The target is bacterial phosphoheptose isomerase.

Target sequence: MIEYCFKEHLKVIDETLKSLSEKIERSADMIAKSLAHDGTIFWCGNGGSAADSQHIAAEFVGRFKKDRKPLRSIALTTDTSVISCISNDYSYEEIFSRQLEALGRNNDILVVISTSGKSKNIVEAILSAKKMGIKTIGLLGKDGGECKSLLDLPLIIPSTVTARIQETHILIEHLLCEIVEEKLGLNK

Starting minibinder: SLAALEAVDAGAGSMSKDEIHSKLVALLSEAIKEEDEDLILVTFEVYTKHLPNFPLMDKMYNRVKAAYHAIDAKREANGEDSDDN

Modelled complex:
């Protein structure tokens, strides 16, 4: 059982390296350019991907490797008052999009994290970003769902197993932070 | 149709913004009639790509959003499920 899970993990990350390295680099470049021009990186996802969103936002605001200035990064998954208010007064489908509409600007980036690519609140967030001219990156899995067709840059992990997809998402998120620090000259 | 949408995407550099808008509205109307969710979403992606800040963007967005929700409501009524983890 343990050996099987490790073998599956290694297979997925090897396939990810081969198929997504160029898109990872492009994602990091988009993020770095936004941050260099005072843009903010917004993150959202559901369940484990909501936890991932706040995890990676903390790496940008805090630091990943070496001491450096904080970077503009916000998870849309953490304010329970905002989420409950929007859910109660509007809909659960709007919990991310309404925050993005309030806080987002043209030069910002929206990064969505969705193992299925099908969650309504993720699709809604992307639609709002597209309307606002906010560029979009997606950490996806499975067949990429509805999100893959909407995103400026879809990264679809080659697995149907949620656990394997989420493990690979956090690897890519850490890579994005490290590469962005390098591109901005902050990792000396 | 997807082929017609791809032709607009490829030919956008040789068309006025009003012409691109009109063609994409017609394609959206067709996609909605056929209940082709993927084509609806891709038509909007092409629209935002070529018509950033276009004055009718909010109208197009609201139409796409309404169509997406209508198809999703029918899918749920038929017992289909697409929830994320």

All structures and changes in binding described here were predicted by computation, not measured.

## Round 1: Phe44 and Arg75

Changing binder phenylalanine 44 to proline and arginine 75 to glycine weakened predicted binding. Phe44 had rested against target Leu127 and Lys130, and Arg75 had paired with target Glu146. The variant could not be placed reliably. Both replacements tend to destabilize helices, so either could be responsible.

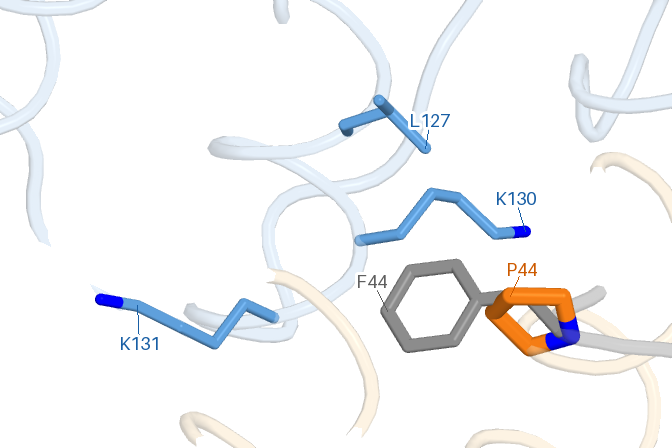
Phenylalanine 44 to proline, overlaid on the earlier pose near target Leu127, Lys130 and Lys131, with the old side chain gray, the new orange and target residues blue. Dashes in these pictures mark polar contacts in a single prediction; the text goes by what most predictions agree on, which may be fewer bonds.

## Round 2: Leu41 and Tyr61

Leucine 41 to phenylalanine with tyrosine 61 to phenylalanine ranked worse than the start. Leu41 had touched target Glu146 and Leu150, while Tyr61 lay against target Leu127 and Lys131 and hydrogen-bonded to Ser128. Losing the hydroxyl may have mattered, but no dependable pose emerged.

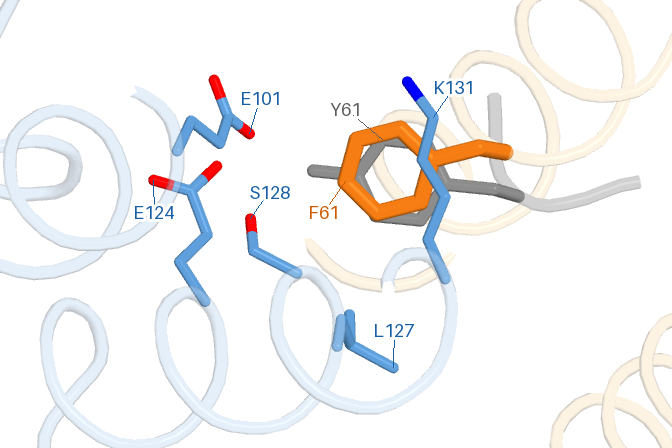
Tyrosine 61 to phenylalanine, near target Leu127, Ser128 and Lys131.

## Round 3: Tyr68 and Ser82

Tyrosine 68 to histidine with serine 82 to glutamate left predicted affinity about the same. His68 kept the contact with target Val123 and added a hydrogen bond to Glu146. Binder position 82 traded packing on target Lys118 for a salt bridge to Lys142. However, binder Asp72 lost its salt bridge to target Lys120 and approached Glu146, perhaps offsetting the gains. Neither edit was kept.

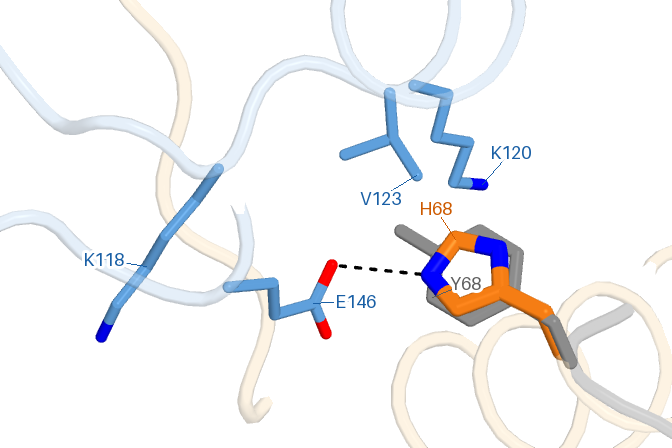
Tyrosine 68 to histidine, near target Val123 and Glu146.

## Round 4: Arg75 and Glu76

The calculation disfavored arginine 75 to methionine with glutamate 76 to alanine. The original residues had formed salt bridges to target Glu146 and Lys120, respectively. Neutral replacements cannot do that, a plausible cost, although the variant's placement was uncertain.

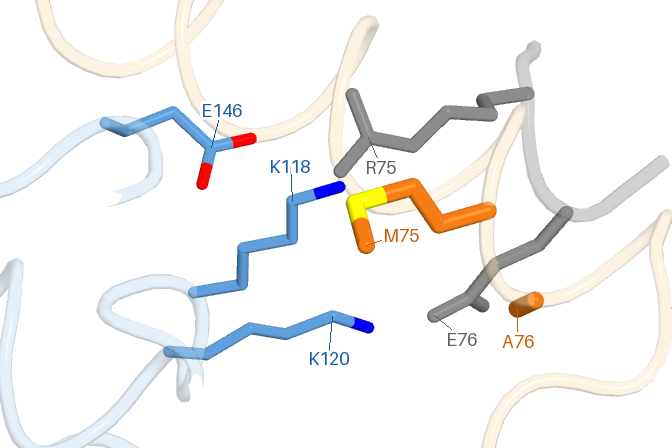
Arginine 75 to methionine and glutamate 76 to alanine, overlaid on the earlier pose near target Lys120 and Glu146.

## Round 5: Phe44

Phenylalanine 44 to leucine underperformed the start in silico. No convincing pose emerged, but since leucine is hydrophobic and suits helices, the broad ring itself probably mattered against target Leu127 and Lys130.

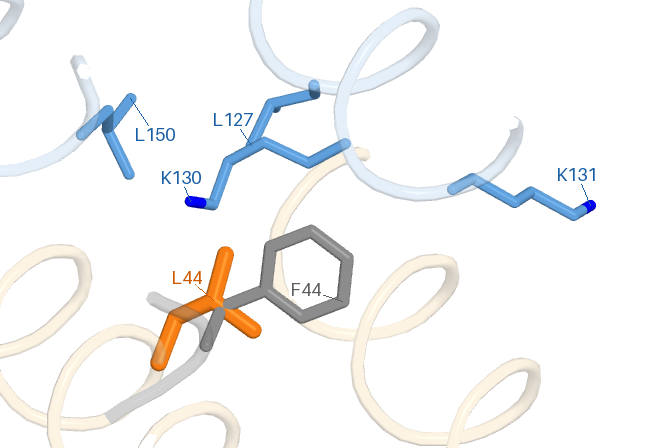
Phenylalanine 44 to leucine, near target Leu127 and Lys130.

## Round 6: Met57 and Lys65

With methionine 57 to tryptophan and lysine 65 to tyrosine, predicted affinity decreased, leaving the start as the best design so far. Met57 had touched target Lys131, and Lys65 had bridged target Glu94 and Glu124. Added bulk or lost charge could explain the result, but the modelled complex was too uncertain to tell.

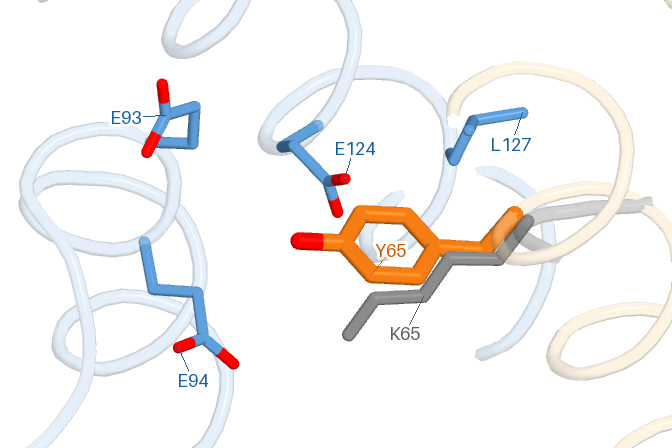
Lysine 65 to tyrosine, overlaid on the earlier pose near target Glu94 and Glu124.

## Round 7: Glu37

Glutamate 37 to isoleucine strengthened predicted binding and was carried forward. Glu37 had pressed against target Glu146, bringing negative charges together. Isoleucine preserved the packing without the charge, so relief of repulsion is the likely explanation.

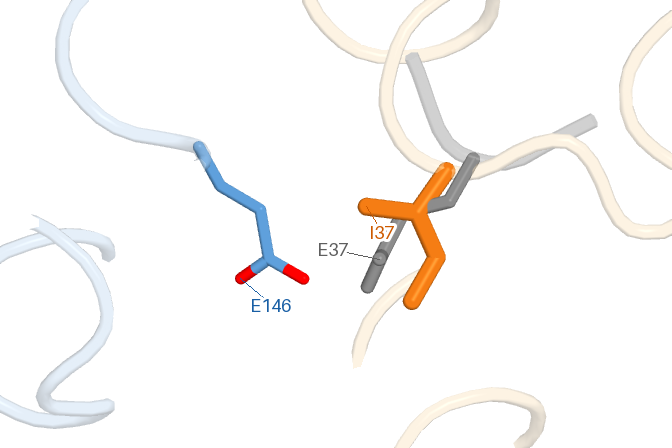
Glutamate 37 to isoleucine, beside target Glu146.

## Round 8: Val42 and Glu45

Valine 42 to lysine with glutamate 45 to serine outperformed the best design so far in silico, and both were kept. Lys42 packed against target Ser149, which valine had only grazed. Ser45 still touched target Leu150, gained a hydrogen bond to Lys130 and removed a negative charge beside Asp152. Elsewhere, binder Asp38 gained a hydrogen bond to target Ser149, while binder Arg75 lost its salt bridge. Either edit could account for the improvement.

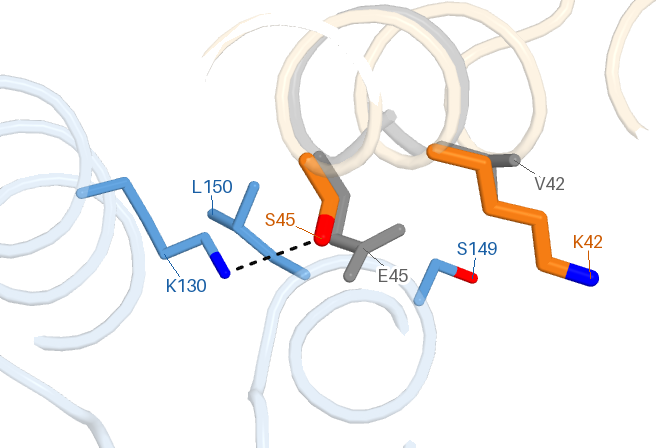
Glutamate 45 to serine and valine 42 to lysine, near target Lys130, Ser149 and Leu150.

## Round 9: Ser22

Serine 22 to aspartate ranked about the same and was not retained. Neither residue, on helix 2, made lasting contact with the target. Binder Ser45 gained a hydrogen bond to the target's Leu150 backbone and binder Arg75 regained its salt bridge, without evident benefit.

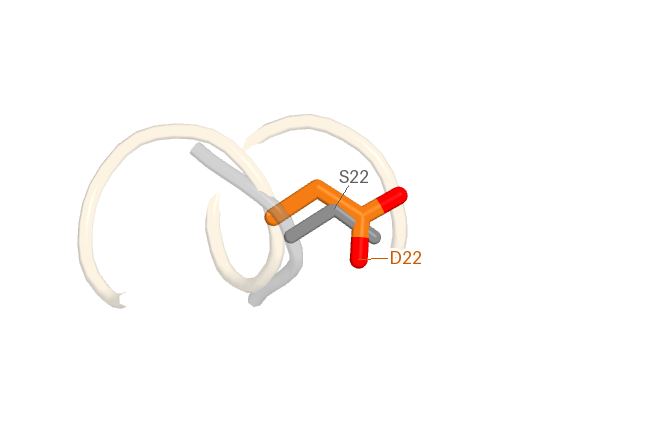
Serine 22 to aspartate, with no target residue close enough to draw.

## Round 10: Leu41 and Asp72

Leucine 41 to phenylalanine with aspartate 72 to arginine increased predicted affinity, and this became the best design so far. Phe41 kept leucine's contacts with target Glu146 and Leu150 and also reached Val123 and Ser149. Arg72 replaced repulsion from target Glu146 with a salt bridge and hydrogen-bonded to the Lys118 backbone, although the former salt bridge to Lys120 became a meeting of like charges.

Binder Tyr68 gained a hydrogen bond to target Glu146, while binder Phe44 and Ser45 let go of target Lys130. Neither edit was tested alone. Phe41 had also appeared in round 2, so that loss may have reflected its partner edit or the different background.

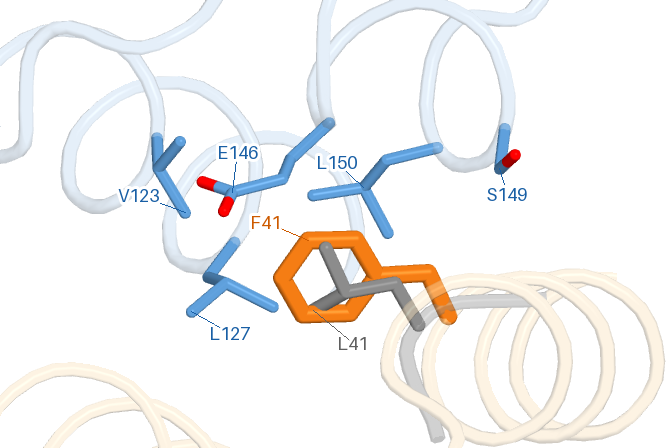
Leucine 41 to phenylalanine, near target Val123, Glu146, Ser149 and Leu150.

## Round 11: Ser45 and Tyr61

Serine 45 to tryptophan with tyrosine 61 to tryptophan ranked worse. Trp45 exchanged the bond to the target's Leu150 backbone for contacts with Lys130 and Asp152. Trp61 kept its packing but hydrogen-bonded to the target's Leu127 backbone instead of Ser128. Binder Lys65 lost its salt bridge to target Glu94 and its packing on Glu124, suggesting that the larger rings disturbed their surroundings.

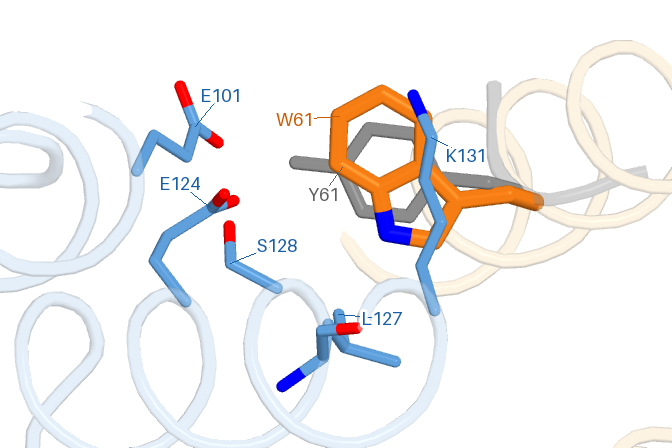
Tyrosine 61 to tryptophan, near target Leu127, Ser128 and Lys131.

## Round 12: Phe41 and Asp58

Phenylalanine 41 to glutamate with aspartate 58 to proline made predicted binding far weaker. Glu41 no longer reached target Val123 or Ser149 and put an acid against Glu146 and hydrophobic Leu150. Asp58 had only brushed target Lys131, but proline could have distorted the binder's helix 4, so both edits may have contributed.

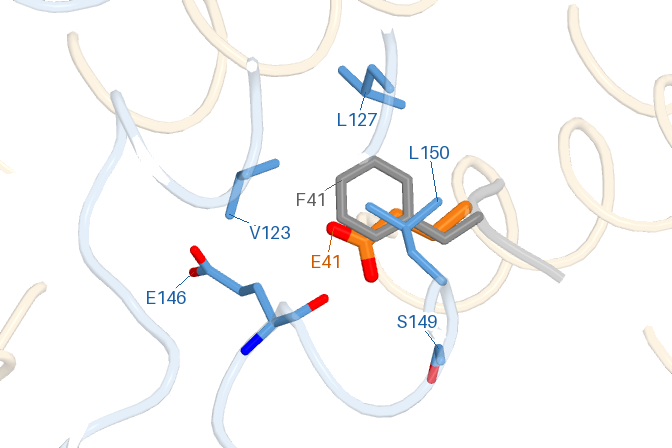
Phenylalanine 41 to glutamate, near target Val123, Glu146 and Leu150.

## Round 13: Asp83

Aspartate 83 to alanine left predicted binding essentially unchanged and was not kept. This loop residue had only skimmed target Lys118 and Ser119, and alanine made no steady contact, so apparently little was at stake.

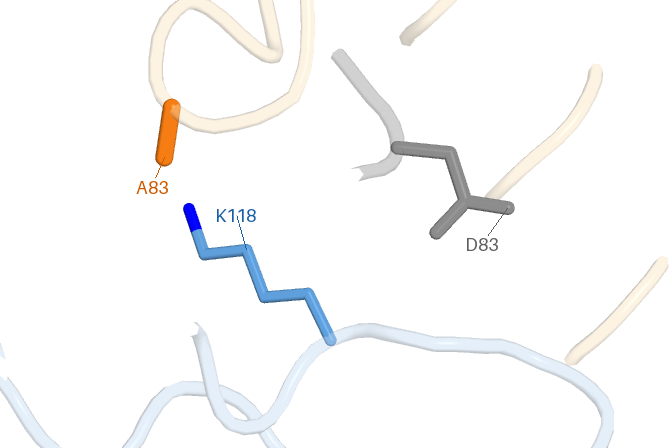
Aspartate 83 to alanine near target Lys118, with the old binder overlaid on the new pose.

## Round 14: Phe41

Phenylalanine 41 to tyrosine ranked far worse than the best design so far. The ring still touched target Glu146, Ser149 and Leu150 but lost Val123. Binder Tyr68 also lost its hydrogen bond to target Glu146, and binder His69 its packing on target Glu124. Only a hydroxyl had been added, suggesting that this site lacks the room or a polar partner for it.

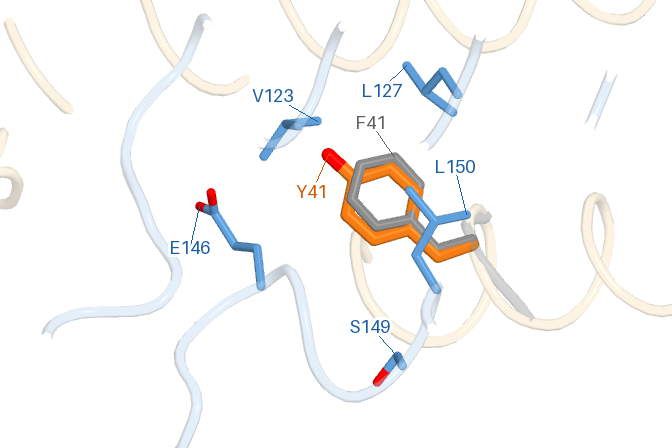
Phenylalanine 41 to tyrosine, near target Val123, Glu146 and Leu150.

## Round 15: Ser45 and Tyr61

Serine 45 to aspartate with tyrosine 61 to methionine was disfavored by the calculation. Asp45 formed a salt bridge to target Lys130, but gave up the Leu150 backbone bond and put a negative charge back beside Asp152. Met61 packed on target Leu127 and Lys131 without bonding to Ser128. Binder Lys65 lost the same contacts as in round 11. Together, these costs seem to have outweighed the new salt bridge.

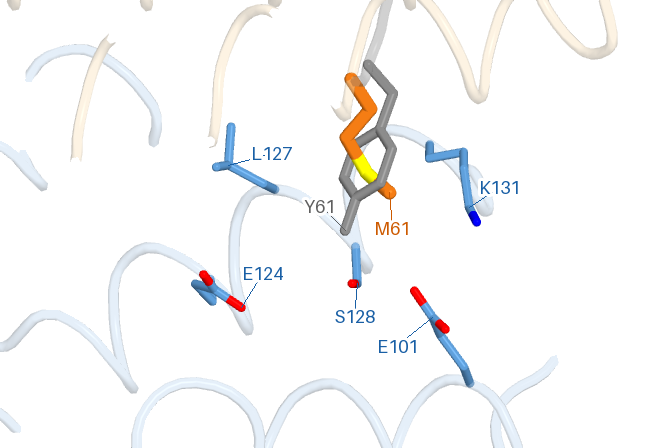
Tyrosine 61 to methionine, near target Leu127, Ser128 and Lys131.

## The resulting design

The round 10 design was best overall and ranked far better than the start, with a confidently predicted interface. It carried Ile37, Phe41, Lys42, Ser45 and Arg72.

Final sequence: SLAALEAVDAGAGSMSKDEIHSKLVALLSEAIKEEDIDLIFKTFSVYTKHLPNFPLMDKMYNRVKAAYHAIRAKREANGEDSDDN

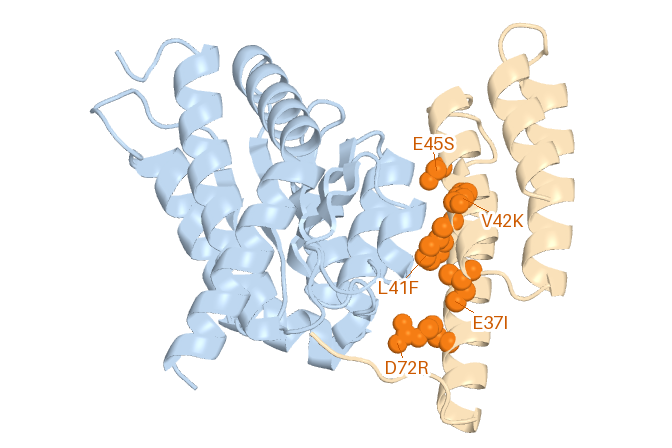
The final complex, with the target pale blue, the binder pale orange and side chains that differ from the start as orange spheres.

The binder's helices 3 and 4 carried most of the interface. On helix 3, the predictions favored phenylalanine at 41, against target Val123 and Leu150, and at 44, against target Leu127. They also favored nonpolar isoleucine at 37, beside target Glu146, and the pairing of lysine at 42 with a small, neutral serine at 45.

On helix 4, they favored keeping Tyr61, which both packed and hydrogen-bonded, and matching the target's charges: Lys65 facing target Glu94 and Glu124, Arg72 facing target Glu146, and Glu76 facing target Lys120. These preferences are less certain because they came from paired edits.

The predictions argued against acids near target Glu146 or Asp152, a polar side chain at binder position 41, a smaller one at 44 and, more tentatively, proline within the contact helices.